# Designing a minibinder against a TfoX C-terminal domain protein

Target, a TfoX C-terminal domain-containing protein from Betaproteobacteria: MPTPHDLPGLGPKSMDMLAAAGIHGRADLEALGSVRAYLRVKAAGQNASLNLLWAMEGALTGQDWRKVARAERTRLLLELDAAQEAMRP

Starting binder, 65 residues: QELKMSAADEEELMNMIKAIEAEDAEQATAESAGEEMKREEKLSQRILRTIRNPRRRILRRLLRQ

Folding the sequences together gives this model.
Amino acid sequence: MPTPHDLPGLGPKSMDMLAAAGIHGRADLEALGSVRAYLRVKAAGQNASLNLLWAMEGALTGQDWRKVARAERTRLLLELDAAQEAMRP
Amino acid sequence: QELKMSAADEEELMNMIKAIEAEDAEQATAESAGEEMKREEKLSQRILRTIRNPRRRILRRLLRQ
Repeated sequence: MPTPHDLPGLGPKSMDMLAAAGIHGRADLEALGSVRAYLRVKAAGQNASLNLLWAMEGALTGQDWRKVARAERTRLLLELDAAQEAMRP
Repeated sequence: QELKMSAADEEELMNMIKAIEAEDAEQATAESAGEEMKREEKLSQRILRTIRNPRRRILRRLLRQ
């Protein structure tokens, strides 16, 4: 029986955006984390929404995107802002 | 030249975020999955704009430390 899925909750369009940013599977996403992966996707010119952020975190932690958005929204957005600030000269 | 945030400044930011979330919850109704995604995107962008507000950037730096 093949491995059913590495990243549940991420559909074909989401996986295409990740691939465009050089993220090709769970190992790559785990190494970056959801916030850094989101930033790389945006830096690669993809039109990603914050729902992609929730979906990636959910895939990594085994949670539905809605639970992530409700329970982790402020933490992840603060982390996102801090990561963007660290990238400015 | 590190900027510091007091406990009062942190509380103010969290209270603003709570108020935004409360407004969203009052508007919530029975929704399809597509409508829920759109509402969440709008809510998340509002909160992100609040976090990024120049007057509040000092607060955000302290929340990480």

The target's site runs from a basic patch (Arg66, Arg73) beside Trp65, across a hydrophobic stretch (Leu50, Leu77, Leu78), to an acidic patch (Asp81, Glu85). The binder lays helix 2 along it, with support from helix 1. All structures and outcomes here are computed predictions, untested by experiment.

Each step mutates the running best, initially the starting binder. Residues are the binder's unless marked as the target's.

## The middle of helix 2 and its flanks

Step 1. Is I17R+E41H+L63V predicted to improve on the running best?

Prediction: No, it is a large setback, with no reliable pose. Glu41 had rested against target Ser49 and Leu50 and hydrogen-bonded to the backbone of target Leu50 and Asn51. Histidine may fit that niche poorly. Ile17 had only grazed the target and Leu63 had no lasting contact, though neither mutation can be ruled out.

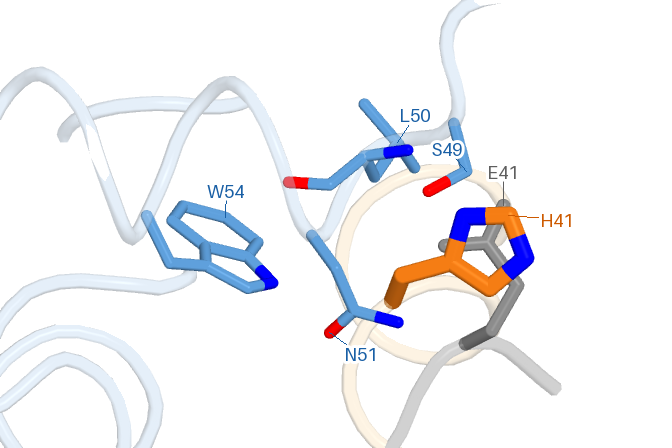
E41H near target Ser49, Leu50 and Asn51, with the old side chain gray, the new one orange and target residues blue. Dashes in these pictures mark polar contacts in a single prediction; the text goes by what most predictions agree on, which may be fewer bonds.

Step 2. In which direction does S44E+I47M+I51F push predicted binding?

Prediction: Sharply downward, and the binder cannot be placed with confidence. Ser44 had touched target Leu50, while both isoleucines lay on target Leu77. A charge and reshaped hydrophobic side chains probably disrupt this close packing.

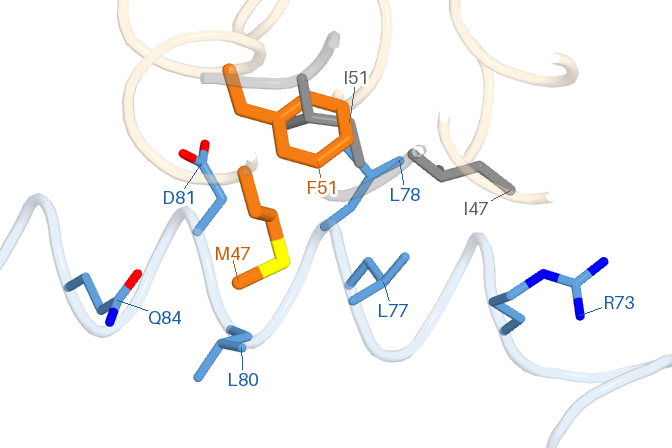
I51F and I47M near target Leu77, Leu78 and Asp81.

Step 3. Is modelled binding diminished in A33P+S44A+L59R?

Prediction: No, it is enhanced, and this becomes the running best. Ala44 keeps the contact with target Leu50 and adds target Trp54, to which Glu40 now hydrogen-bonds. Arg59, unlike the leucine, reaches the target, pairing with its Glu85 despite lying near its Arg88. Position 33 stays off the interface. This step alone cannot apportion the credit.

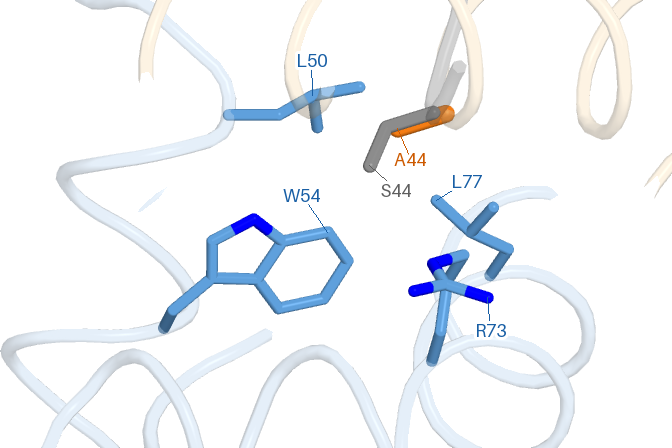
S44A near target Leu50 and Trp54.

Step 4. Is I51Q+R52M expected to outperform the running best?

Prediction: No, it underperforms badly, leaving no dependable pose. Ile51 had covered target Leu77, Leu78 and Asp81, and Arg52 had hydrogen-bonded to target Gln84. Polar glutamine probably suits the leucines poorly, and methionine cannot replace that bond.

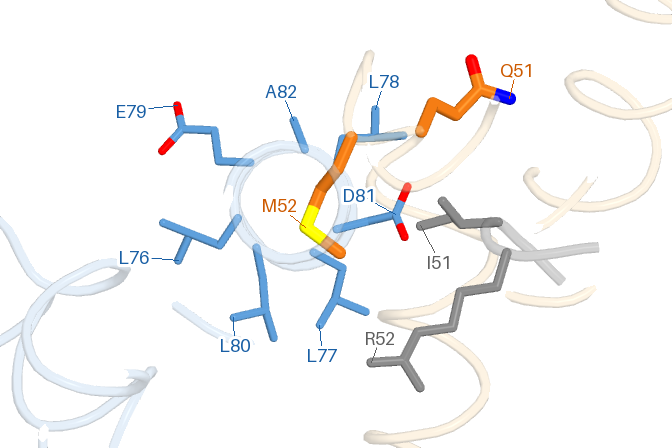
I51Q and R52M near target Leu77, Leu78 and Asp81.

Step 5. Is computed binding enhanced by E41M+Q45E+R52Q?

Prediction: No, it is essentially unaltered, so the mutations are not kept. Met41 lies against target Leu50 and Asn51 without glutamate's hydrogen bond, Glu45 loosens from target Leu50, and Gln52 preserves the bond to target Gln84. The binder shifts, bringing Ala44 and Ile47 against target Arg73, which may offset the losses.

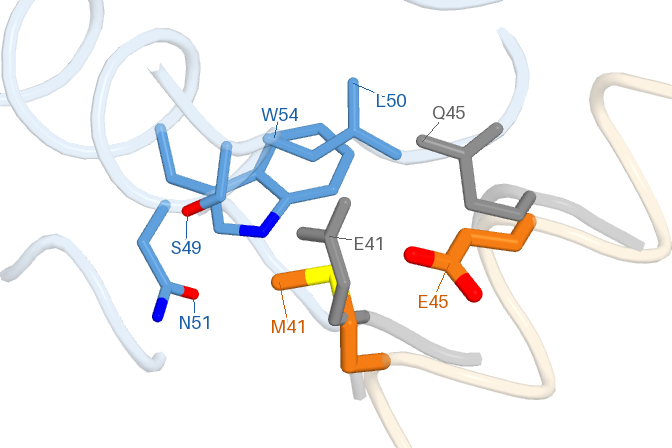
E41M and Q45E near target Ser49, Leu50 and Asn51.

Step 6. Would E40R+I47E be expected to bind any differently from the running best?

Prediction: Yes, more weakly. Glu40 had paired with target Arg73 and hydrogen-bonded to target Trp54. Arg40 loses both and faces like charges at target Arg70 and Arg73. Glu47, still on target Leu77, picks up a salt bridge to target Arg73, apparently too little compensation.

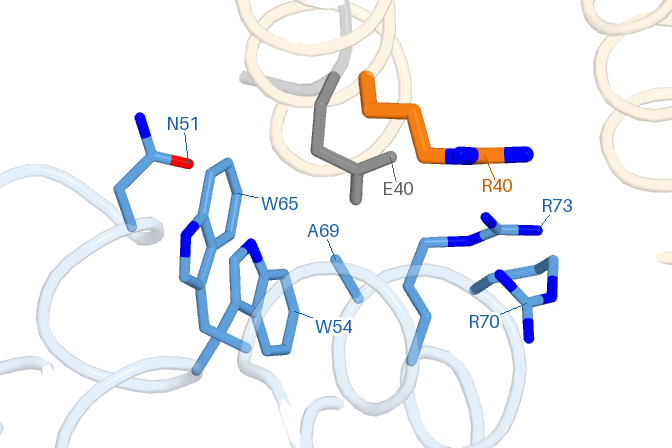
E40R near target Trp54, Arg70 and Arg73.

## The binder's ends and the approach to the acidic patch

Step 7. Is I58V+L62R predicted to be an improvement?

Prediction: No, it is roughly equal, and the running best stands. Neither position, late in helix 2, holds a contact with the target before or after, which plausibly explains the tolerance.

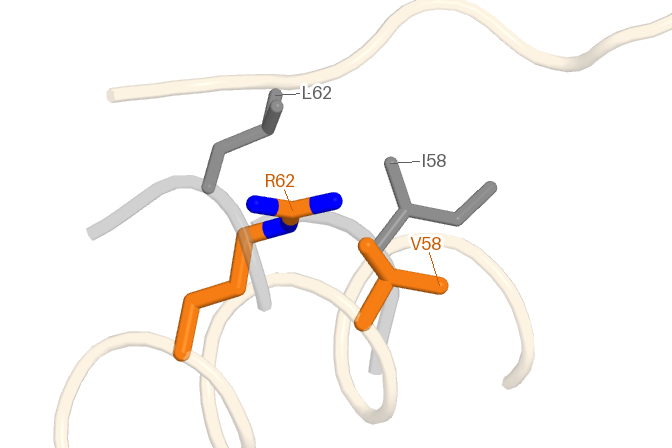
L62R and I58V, with no target residue close enough to draw.

Step 8. Which way does A44S+R59L move modelled binding?

Prediction: Nowhere much, so Ala44 and Arg59 stay. Leu59 gives up the salt bridge to target Glu85, while Ser44 takes over from Glu40 in hydrogen-bonding to target Trp54. This variant is simply the starting binder plus A33P, so the proline may account for much of the gain in step 3, although it has no contact to explain how.

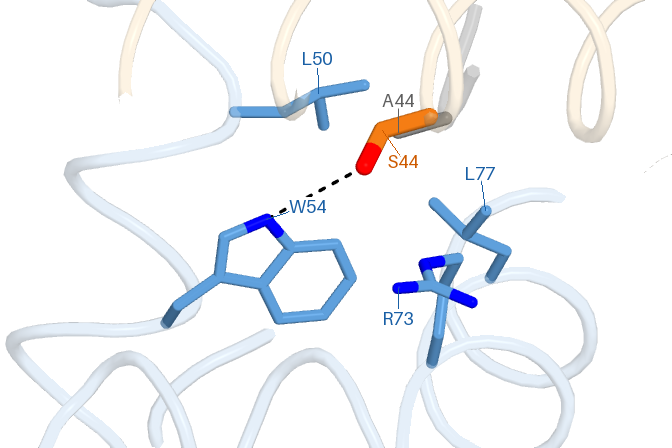
A44S near target Leu50 and Trp54.

Step 9. Does E21M+I51L+R52M diminish predicted binding?

Prediction: Yes, severely, and no trustworthy pose emerges. The methionines cannot supply Glu21's salt bridge to target Arg73 or Arg52's hydrogen bond to target Gln84. Leu51 remains hydrophobic but branches differently from isoleucine, so shape may matter against the target's leucines.

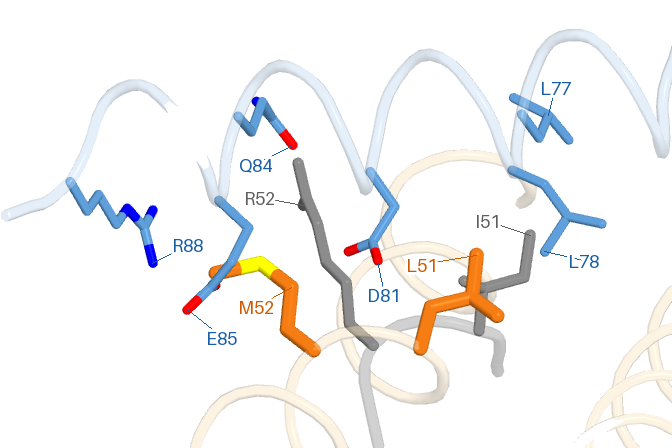
I51L and R52M near target Leu77, Asp81 and Gln84.

Step 10. Is it fair to expect M5F+P54H to outperform the running best?

Prediction: Yes, by a wide margin, and it becomes the running best. Neither position 5, in a loop, nor position 54, in helix 2, steadily touches the target before or after. Elsewhere, Met14 reaches target Leu78, and Arg56 pairs with target Glu85 and leans on target Arg88. Removing proline may let the helix settle against the acidic patch, but the two mutations are not tested separately.

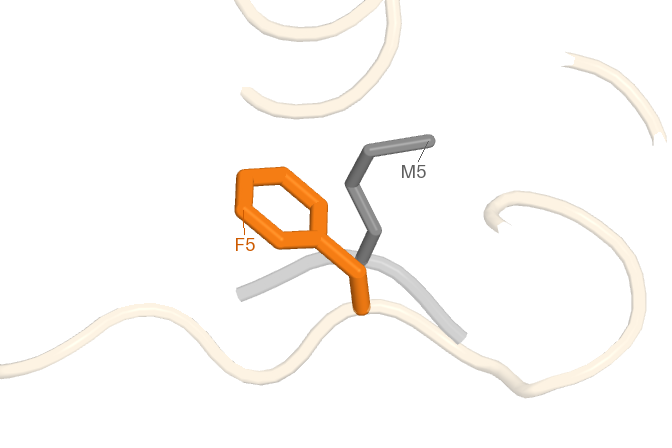
M5F, with no target residue close enough to draw.

## The basic patch and the neighbouring leucines

Step 11. Does E40Y+Q45E+R56F enhance computed binding?

Prediction: No, it diminishes it. Tyr40 merely touches target Arg70, giving up glutamate's links to target Trp54 and Arg73. Phe56 loses the salt bridge to target Glu85, and Glu45 only brushes target Leu50. Neutral rings seem poor substitutes for complementary charges.

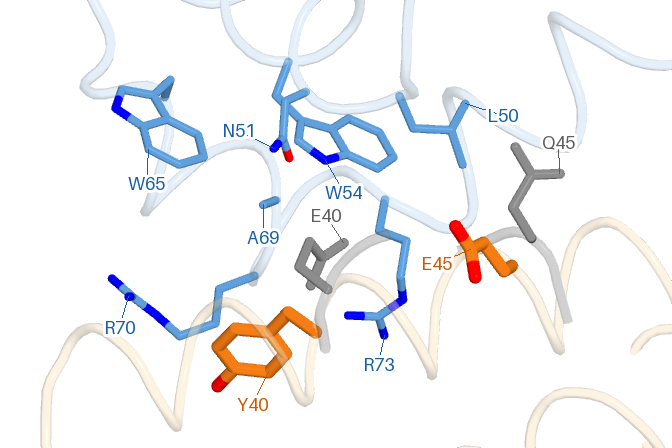
E40Y and Q45E near target Leu50, Trp54, Arg70 and Arg73.

Step 12. Would E36N+A44R change how strongly the binder is predicted to bind?

Prediction: Yes, it binds far more weakly, with no credible placement. Asn36 lacks the charge that paired Glu36 with target Arg66. Ala44 had nestled against target Leu50 and Trp54, where a long, charged arginine probably cannot fit.

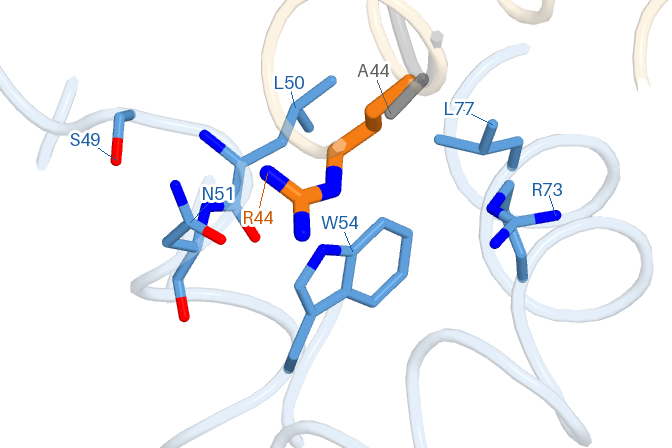
A44R near target Leu50, Trp54 and Arg73.

Step 13. Is E36D+L48Q predicted to improve on the running best?

Prediction: No, it is a setback. Asp36 retains glutamate's contacts with target Trp65 and Arg66, salt bridge included. Gln48 only skims target Leu77 and Leu80, where leucine had packed, so lost hydrophobic contact is the likelier cause.

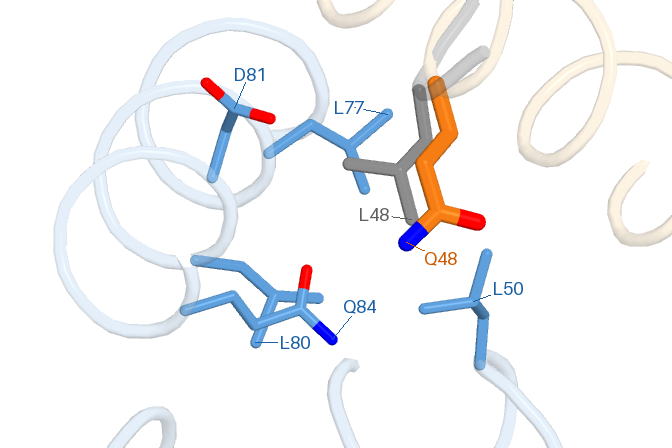
L48Q near target Leu50, Leu77 and Leu80.

Step 14. In which direction does E21L+A44R+R59N push expected binding?

Prediction: Steeply downward, leaving the pose uncertain. The charges that paired Glu21 with target Arg73 and Arg59 with target Glu85 are gone. Arginine again replaces the compact Ala44, which supports crowding as an explanation without isolating it.

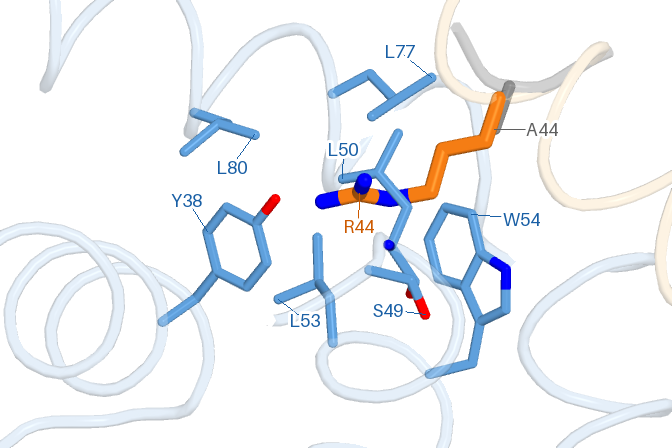
A44R near target Leu50, Trp54 and Leu77.

Step 15. Is modelled binding diminished in E36Y+I47K?

Prediction: Yes, greatly. Tyr36 still touches target Trp65 but loses the salt bridge to target Arg66. Lys47 stays on target Leu77 and hydrogen-bonds to target Thr74, yet puts positive charge beside target Arg73. Both mutations probably worsen the match to the basic patch.

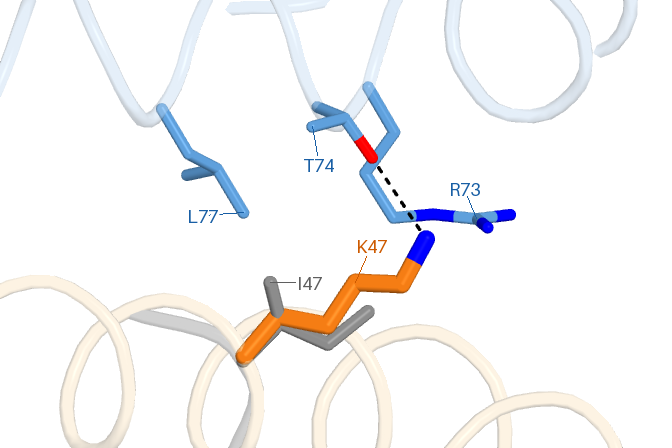
I47K near target Arg73, Thr74 and Leu77.

Step 16. Is E36H+M37V+L48V expected to outperform the running best?

Prediction: No, it underperforms. His36 and Val37 lose their hold on target Asn51, Trp65 and Arg66, including the backbone hydrogen bond between Met37 and target Asn51. Val48 keeps target Leu77 but misses target Leu80. The valines may be too short, and histidine lacks the negative charge.

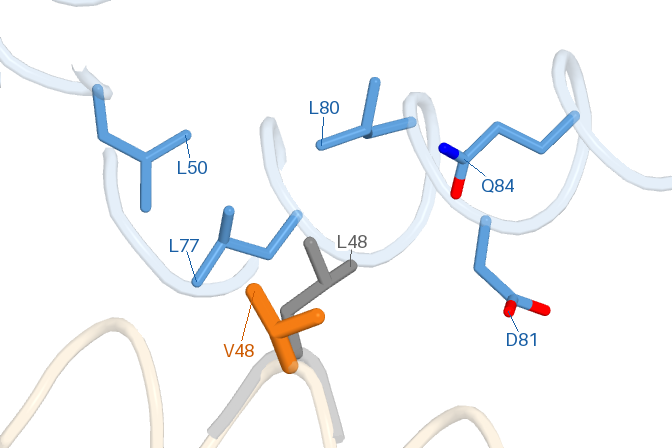
L48V near target Leu77 and Leu80.

## The whole interface

The best design comes from step 10, carries M5F+A33P+S44A+P54H+L59R, and is predicted to bind far better than the start.

Its sequence: QELKFSAADEEELMNMIKAIEAEDAEQATAESPGEEMKREEKLAQRILRTIRNHRRRIRRRLLRQ

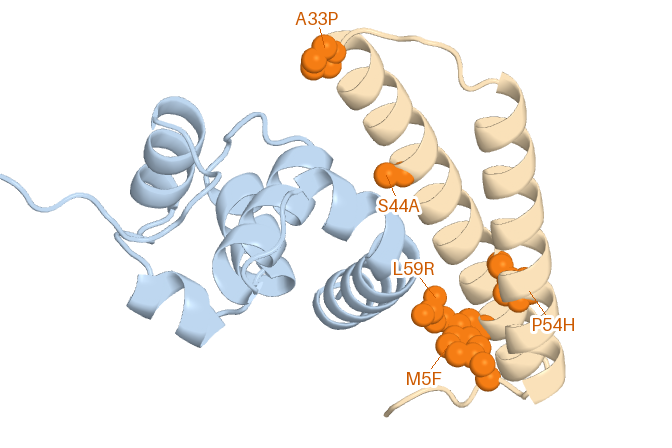
The final complex, target pale blue and binder pale orange, with side chains that differ from the start as orange spheres.

The predictions favor a helix that complements each zone of the site. Acidic Glu21, Glu36 and Glu40 meet target Arg66 and Arg73, with Met37 alongside on target Trp65. Hydrophobic Ile47, Leu48 and Ile51 surround target Leu77, and a small alanine or serine at position 44 fits against target Leu50 and Trp54. Basic Arg55, Arg56 and Arg59 meet target Asp81 and Glu85, though Arg59 appears dispensable in step 8.

They disfavor variants with positive charge at 40 or 47, no acid at 36, a large charged residue at 44, or glutamine at 48 or 51, although each lesson comes from combined mutations. Positions 58 and 62 appear tolerant, and mutations away from direct contact, as in M5F+P54H, can still improve the predicted interface considerably.